A helical minibinder for a Planococcaceae dUTPase

A phenylalanine on a surface loop marks this binding site on the dUTPase of Planococcaceae, an enzyme that hydrolyses dUTP. The ring offers a nonpolar foothold among many charged side chains.

Target sequence: MNLDKLFEVQRGLDAEITKNHPVVFGENRLRKNILATLTEVAECANEFPEVFKFWSNKKNDKKKGLVELVDILHFLLSIGNEHEHGHGLIQVEELKKSSDIADCMIDMCFQISCIEFVKEAHTNSFIRFSELTHLLGFTWHEVEEAYLAKNKLNYQRQDTGY

Starting binder: SDVKDRIERLIRALALNLESSVERYRARHGDSAPDVLRAVEAEARRIRKAAEAVEDDDDEDPDSEEALERFRRRIRAAYAGRVASRNRLREAAS

This is the structural model for those sequences.
Amino acid sequence: MNLDKLFEVQRGLDAEITKNHPVVFGENRLRKNILATLTEVAECANEFPEVFKFWSNKKNDKKKGLVELVDILHFLLSIGNEHEHGHGLIQVEELKKSSDIADCMIDMCFQISCIEFVKEAHTNSFIRFSELTHLLGFTWHEVEEAYLAKNKLNYQRQDTGY
Amino acid sequence: SDVKDRIERLIRALALNLESSVERYRARHGDSAPDVLRAVEAEARRIRKAAEAVEDDDDEDPDSEEALERFRRRIRAAYAGRVASRNRLREAAS
Repeated sequence: MNLDKLFEVQRGLDAEITKNHPVVFGENRLRKNILATLTEVAECANEFPEVFKFWSNKKNDKKKGLVELVDILHFLLSIGNEHEHGHGLIQVEELKKSSDIADCMIDMCFQISCIEFVKEAHTNSFIRFSELTHLLGFTWHEVEEAYLAKNKLNYQRQDTGY
Repeated sequence: SDVKDRIERLIRALALNLESSVERYRARHGDSAPDVLRAVEAEARRIRKAAEAVEDDDDEDPDSEEALERFRRRIRAAYAGRVASRNRLREAAS
């Protein structure tokens, strides 16, 4: 998974967002981005009800699921750019594989919750994200293509003030 | 200090998460890996003590660079301990 290109692309959108929505004095924008990321993980889970909704007959929607995966990726990239420092090797043991999709999503939320104070958690969130895309049946190429298409749309929405 | 309080709460959550992982392991596998379970329980206790150390830190300026770096070191260590312990539980279950 090559993130260097995507960080650069995301940096352009983040700069435009900050231009249109400057940081307010005392604002903790990192914490808001963390909450947004967690929200998108929940939205992603909602598109795969077969994973956890034992009370429902609703079926997975892989197409809408990809949209939600791209939104998770968007915020994870934005968080990395916000700190403007290298993601040099972090001395954290490589994560063992999750037992299932639900376990992967739950652990990913746990990693995301730690990002504000633990830089290694941001790296581990990407590791879980990569695992999640595989478990849901996507290739990295599919996710990358969807991200690039969605990033262009998000840029257009910034130009209109939404 | 808001940062000090939030770090303390997160360290306690790391310990609770690890304790919960032990309970889930026992529910599924019993005592099939007693040395691993003992080590993970000991790590959960160390993490709880790290939260107490943040709470009990008596620095007059808990928002100083020095104090914040001290708190960040503690949560970084607690996080690493939780990651390593959970990896051990997963390896034992496979």

Every structure here is computed, and every verdict on binding comes from a prediction rather than a measurement.

The phenylalanine is target F117, and the starting binder surrounds it with V3, R6 and I7 of helix 1 and I75 of helix 3. Helix 3 continues along the target, placing Y79 against Q111 and its neighbours and presenting arginines to the target's acidic E120, D107 and D103. Each variant mutates the baseline, meaning the best binder so far, and is compared with it.

(1) The binder is modified through E91→N, and its predicted affinity holds about steady. Near the end of helix 3, the glutamate rests against target K96. Asparagine keeps that contact and adds a hydrogen bond, while binder N87 loses its packing against target L95. The starting design remains the baseline.

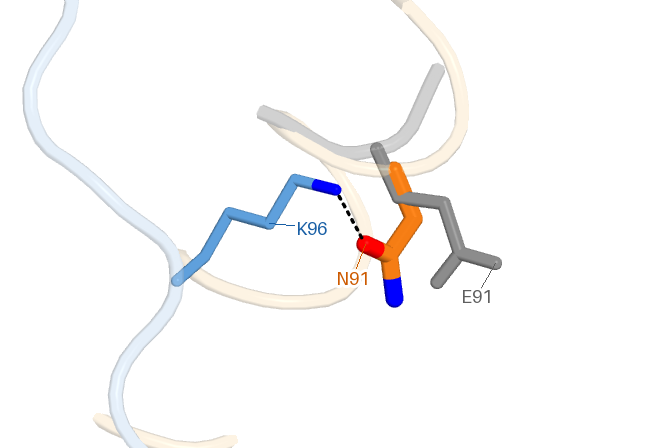
E91→N beside target K96, with the old side chain gray, the new one orange and the target's residues blue. Throughout, dashed lines are the polar contacts of just the one model drawn; the text follows the consensus of the predictions, so the two can differ.

(2) For N17→E, R82→F and E91→D, the call is that predicted binding is up. On helix 3, position 82 gives up a salt bridge to target D107 but stays against target F110, now ring to ring. D91 gains a salt bridge to target K96, while position 17 on helix 1 loses its faint touch on F110. Binder R86 also loses its bridge to target D103. The aromatic contact or the new ion pair may outweigh these losses, though neither is isolated. All three mutations enter the baseline.

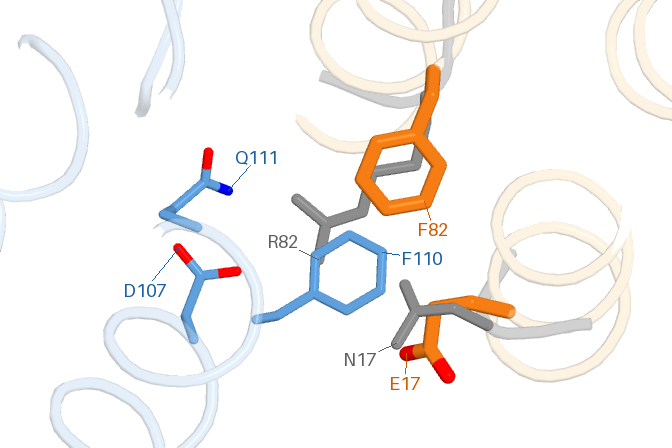
R82→F and N17→E with target D107, F110 and Q111.

(3) The mutations R76→Y, F82→L and V83→Y leave predicted binding greatly weakened relative to the baseline. On helix 3, they remove the charge paired with target E120 and the ring lying on target F110, and add bulk near target L95 and N124. The variant cannot be placed reliably, so its new contacts are unknown, and it is dropped.

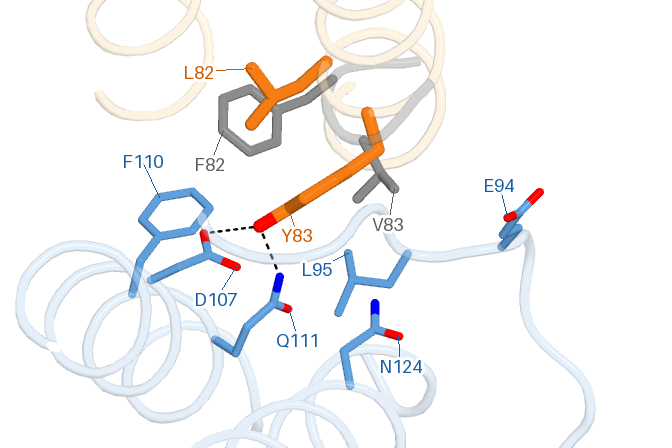
V83→Y and F82→L with target L95, D107, F110 and N124.

(4) With L14→Y, F82→E and R90→Y, affinity is expected to decrease. Y14 on helix 1 reaches target C114 as well as F110, but E82 only grazes F110, and Y90 trades a salt bridge with target D103 for packing against target K96 and K97. The binder shifts, and its R6 parts from target E116. A carboxylate is plausibly a poor partner for the F110 ring, though any of these changes could contribute. The baseline stands.

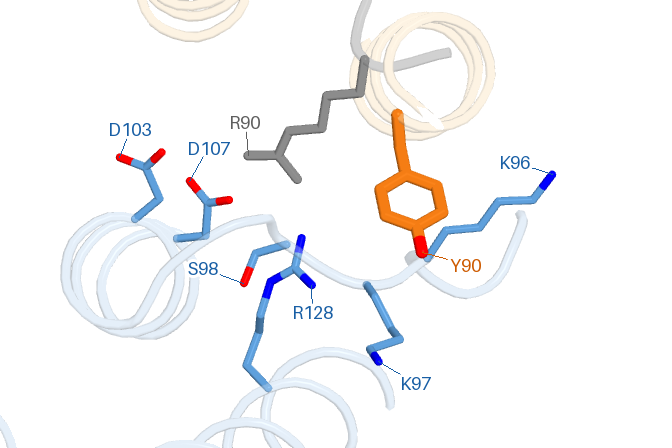
R90→Y with target K96, K97, D103 and R128.

(5) The predicted effect of R86→K on binding is favorable. The arginine on helix 3 forms a salt bridge with target D107, whereas the lysine has no stable partner in this model. Binder L14 and F82 also lose their packing against target F110, so the contacts do not explain the gain. K86 is carried forward.

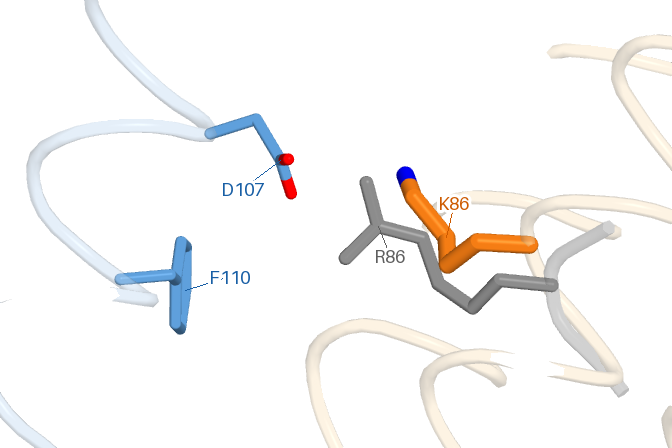
R86→K with target D107 and F110.

(6) Modified through R76→E, the binder falls in predicted affinity. The arginine pairs with target E120, while the glutamate merely lies against target V118. Replacing an attraction with a like charge is the likely cost, and R76 stays.

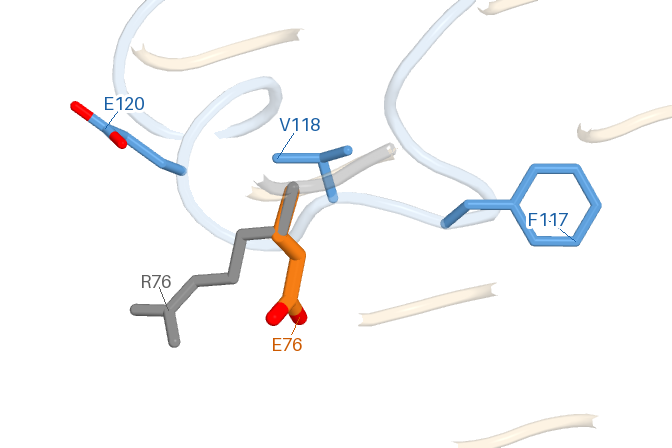
R76→E with target F117, V118 and E120.

(7) The call for R72→M, R76→N and D91→E is that computed binding is sharply down. In the baseline, R72 of helix 3 brushes target F117, and R76 and D91 form salt bridges with target E120 and K96, respectively. No dependable model of the new complex emerges. Loss of the charge at 76 is a reasonable suspect, and none of the mutations is kept.

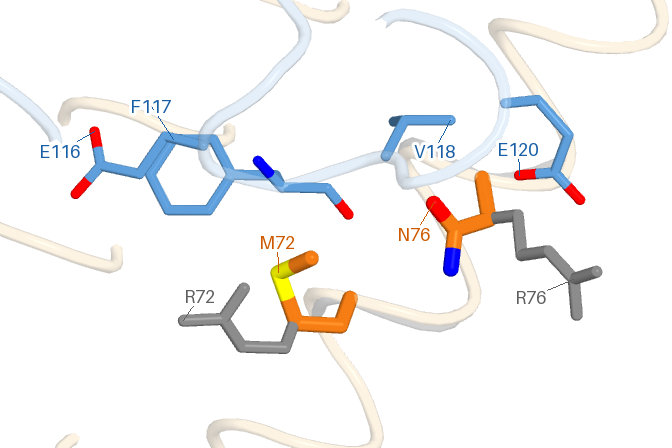
R76→N and R72→M, laid onto the baseline's pose, with target E116, F117 and E120.

(8) Together, I7→V, I75→L and Y79→R greatly weaken predicted binding. Both isoleucines lie against target F117, while Y79 hydrogen-bonds to target Q111 and N124 and covers the surface around target C114, V118 and A121. Reshaping these neighbouring contacts at once may spoil the fit, but the variant's placement is too uncertain to tell. The baseline is retained.

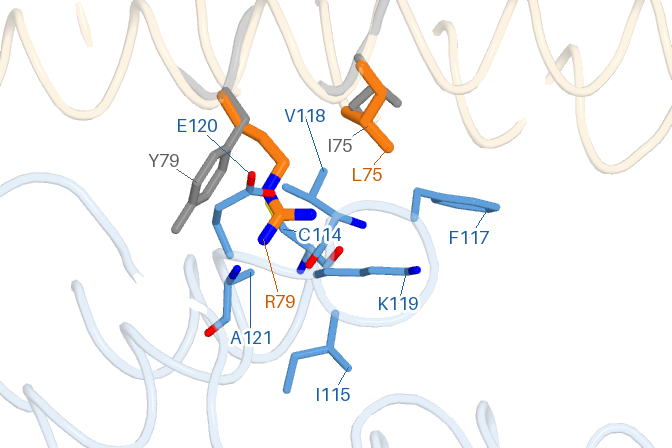
Y79→R and I75→L, laid onto the baseline's pose, with target C114, F117, V118 and A121.

(9) Given R6→Q, L10→I and E17→F, all on helix 1, affinity is expected to drop steeply. Q6 still touches target F117 and replaces a like-charge approach to target R31 with a hydrogen bond, but forfeits the salt bridge to target E116. Position 10 moves from target C114 to F117, and position 17 stays on target F110. Farther away, binder R90 loses a bridge to target D107. The lost ion pairs may account for the drop, and the variant is set aside.

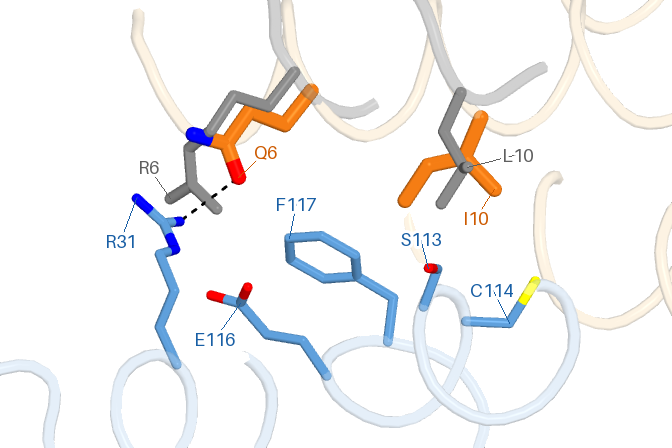
R6→Q and L10→I with target R31, C114, E116 and F117.

(10) The modelled effect of R6→S on binding is strongly detrimental. Serine still meets target F117 but reaches neither E116 nor R31 of the target, and binder V3 comes off F117. Binder R28 gains bridges to target D100 and D103 without rescuing the variant. This single mutation suggests that arginine's length and charge are worth more than any repulsion from R31, and R6 stays.

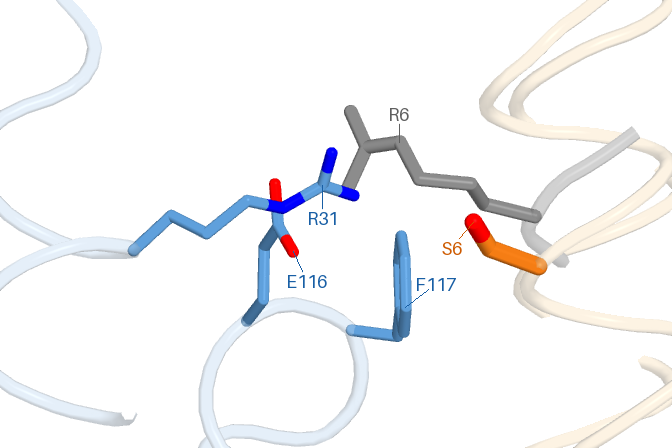
R6→S with target R31, E116 and F117.

(11) When the binder is modified through I75→L, its computed affinity falls. Both isomers lie against target F117 and V118, and the only contact lost is a distant hydrogen bond from binder N87 to the backbone of target K96. Isoleucine's branching may fit the loop better, though the contacts do not establish this. I75 is kept.

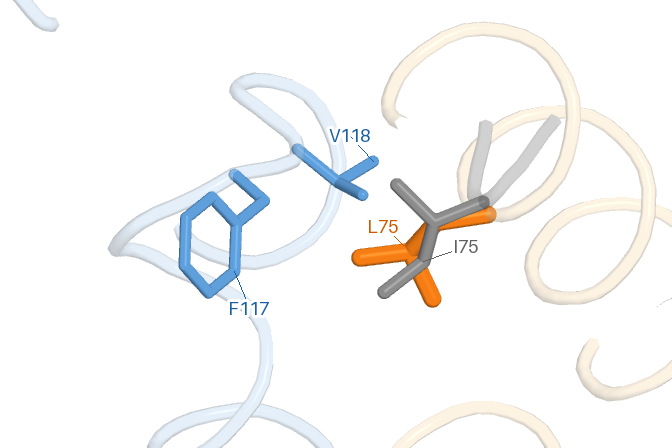
I75→L with target F117 and V118.

(12) For D2→E, Y79→N and F82→I, the prediction is that binding is far down. E2 on helix 1 preserves a salt bridge to target R31. N79 keeps the hydrogen bond to target Q111 and the contact with target V118 but surrenders the tyrosine's wider footprint. Position 82, previously just touching target D107, has no consistent partner. The loss cannot be assigned to one mutation, and the baseline holds.

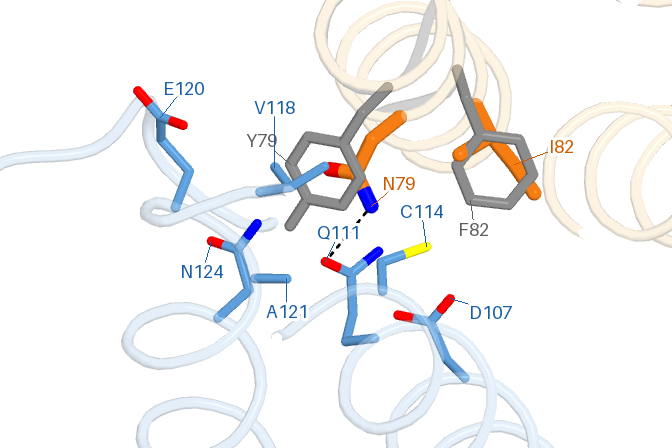
Y79→N and F82→I with target D107, Q111, V118 and N124.

(13) The mutations E17→D, I75→V and Y79→V leave modelled binding much weaker than the baseline's. Each shortens an interface side chain: E17 lies on target F110, I75 on target F117 and V118, and Y79 bonds to target Q111 and N124. Lost reach and valine's lack of a polar group are possible causes, but there is no trustworthy pose to check. The variant is discarded.

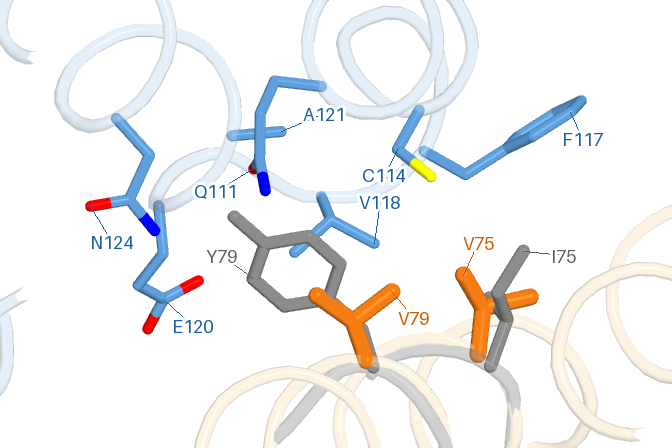
Y79→V and I75→V, laid onto the baseline's pose, with target Q111, F117, V118 and N124.

(14) With R76→K, N87→I and R90→M, affinity is predicted to decrease. K76 remains positive yet fails to pair with target E120. I87 loses the asparagine's hydrogen bonds to the backbone of target E94 and K96, and M90 loses the arginine's bridges to target D103 and D107. Helix 3 probably suffers from shedding so many polar links, although binder R28 again picks up target D100 and D103. The baseline is unchanged.

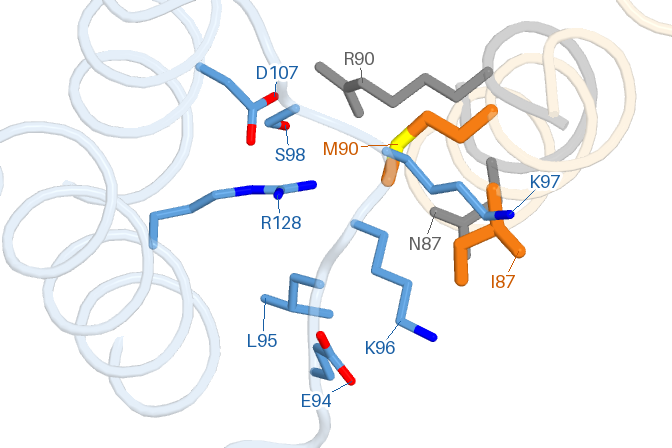
R90→M and N87→I with target E94, K96, D107 and R128.

(15) The computed effect of F82→Y on binding is detrimental. The added hydroxyl turns a marginal contact with target D107 into a hydrogen bond, so the contacts alone do not explain the loss. Perhaps the bond fails to repay the cost of stripping water from both partners. F82 stays.

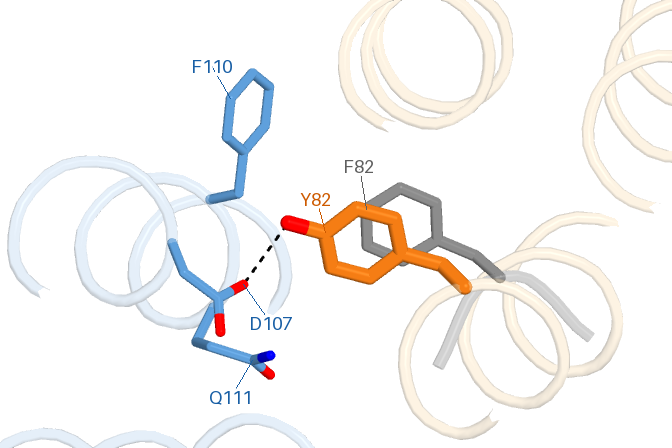
F82→Y with target D107, F110 and Q111.

(16) The binder is modified through K49→R, Y79→N and N87→D, and its predicted affinity rises. Position 49, on helix 2, has no lasting target contact before or after. N79 again holds only target Q111 and V118, and D87 gives up its backbone hydrogen bonds for a glancing contact with target R128. On helix 1, L14 returns to target F110 and R28 pairs with target D100, which may offset losses at the end of helix 3. Since variant 12 also contains Y79→N, the accompanying mutations appear to decide the outcome. All three mutations are carried forward.

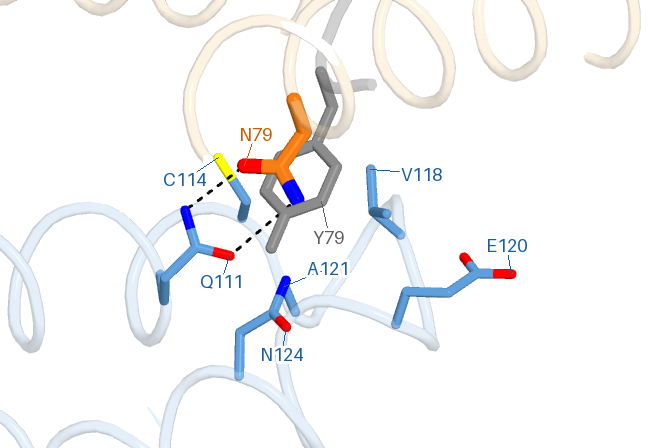
Y79→N with target Q111, C114, V118 and N124.

(17) The call for R76→E on this baseline is that predicted binding is down. Contact with target V118 survives, but both the packing and the salt bridge with target E120 disappear. The agreement with variant 6 strengthens the inference that this ion pair matters, and R76 is retained.

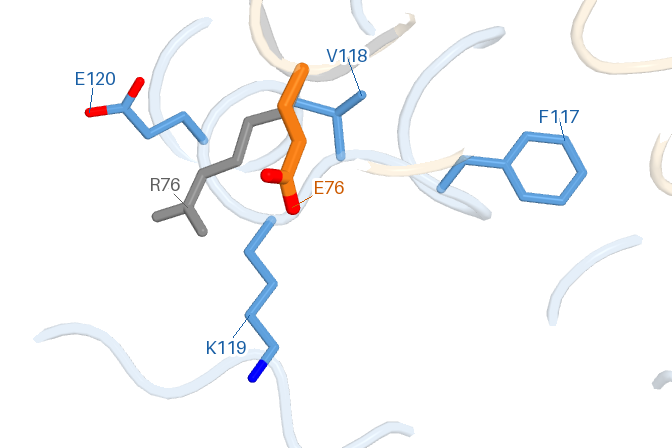
R76→E with target F117, V118, K119 and E120.

(18) The mutations E17→N, N79→Y and F82→R, each restoring a starting residue, greatly weaken predicted binding. In the baseline, E17 and F82 both rest on target F110, and N79 bonds to target Q111. The variant has no reliable placement, so contacts cannot supply a reason, but the value of these residues seems to depend on their surroundings. It is not adopted.

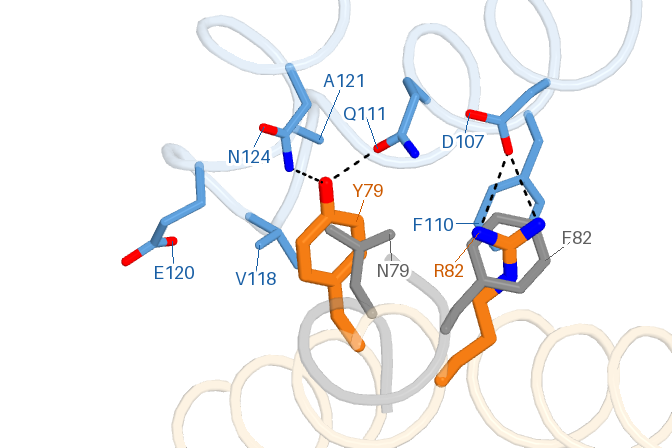
N79→Y and F82→R, laid onto the baseline's pose, with target D107, F110, Q111 and N124.

The best design overall is variant 16, which carries N17→E, K49→R, Y79→N, R82→F, R86→K, N87→D and E91→D. Its interface is modelled with confidence, and it is predicted to bind far better than the starting design.

Final binder: SDVKDRIERLIRALALELESSVERYRARHGDSAPDVLRAVEAEARRIRRAAEAVEDDDDEDPDSEEALERFRRRIRAANAGFVASKDRLRDAAS

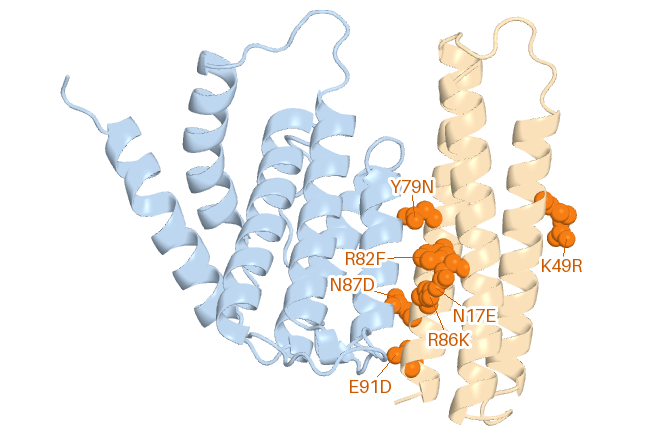
The final complex, with the target pale blue, the binder pale orange and the side chains that differ from the start as orange spheres.

The predictions favor a binder that encloses target F117 with aliphatic side chains at positions 3, 7, 10 and 75, with isoleucine preferred to leucine at 75. Arginines flank this patch, R6 pairing with target E116 and R76 with target E120, and single mutations support both. A second patch forms where binder L14, E17 and F82 meet target F110, with phenylalanine preferred to tyrosine at 82. Position 79 carries a hydrogen-bonding partner for target Q111 in every baseline, and asparagine can serve in the right context.

The target's acidic D100, D103 and D107 are met in the final model by binder R24, R28, K86 and R90. Among these, only the preference for lysine over arginine at 86 is isolated. The predictions disfavor shortening R6, reversing the charge at 76 and reshaping the side chains around F117, and they do not reliably reward an added hydrogen bond.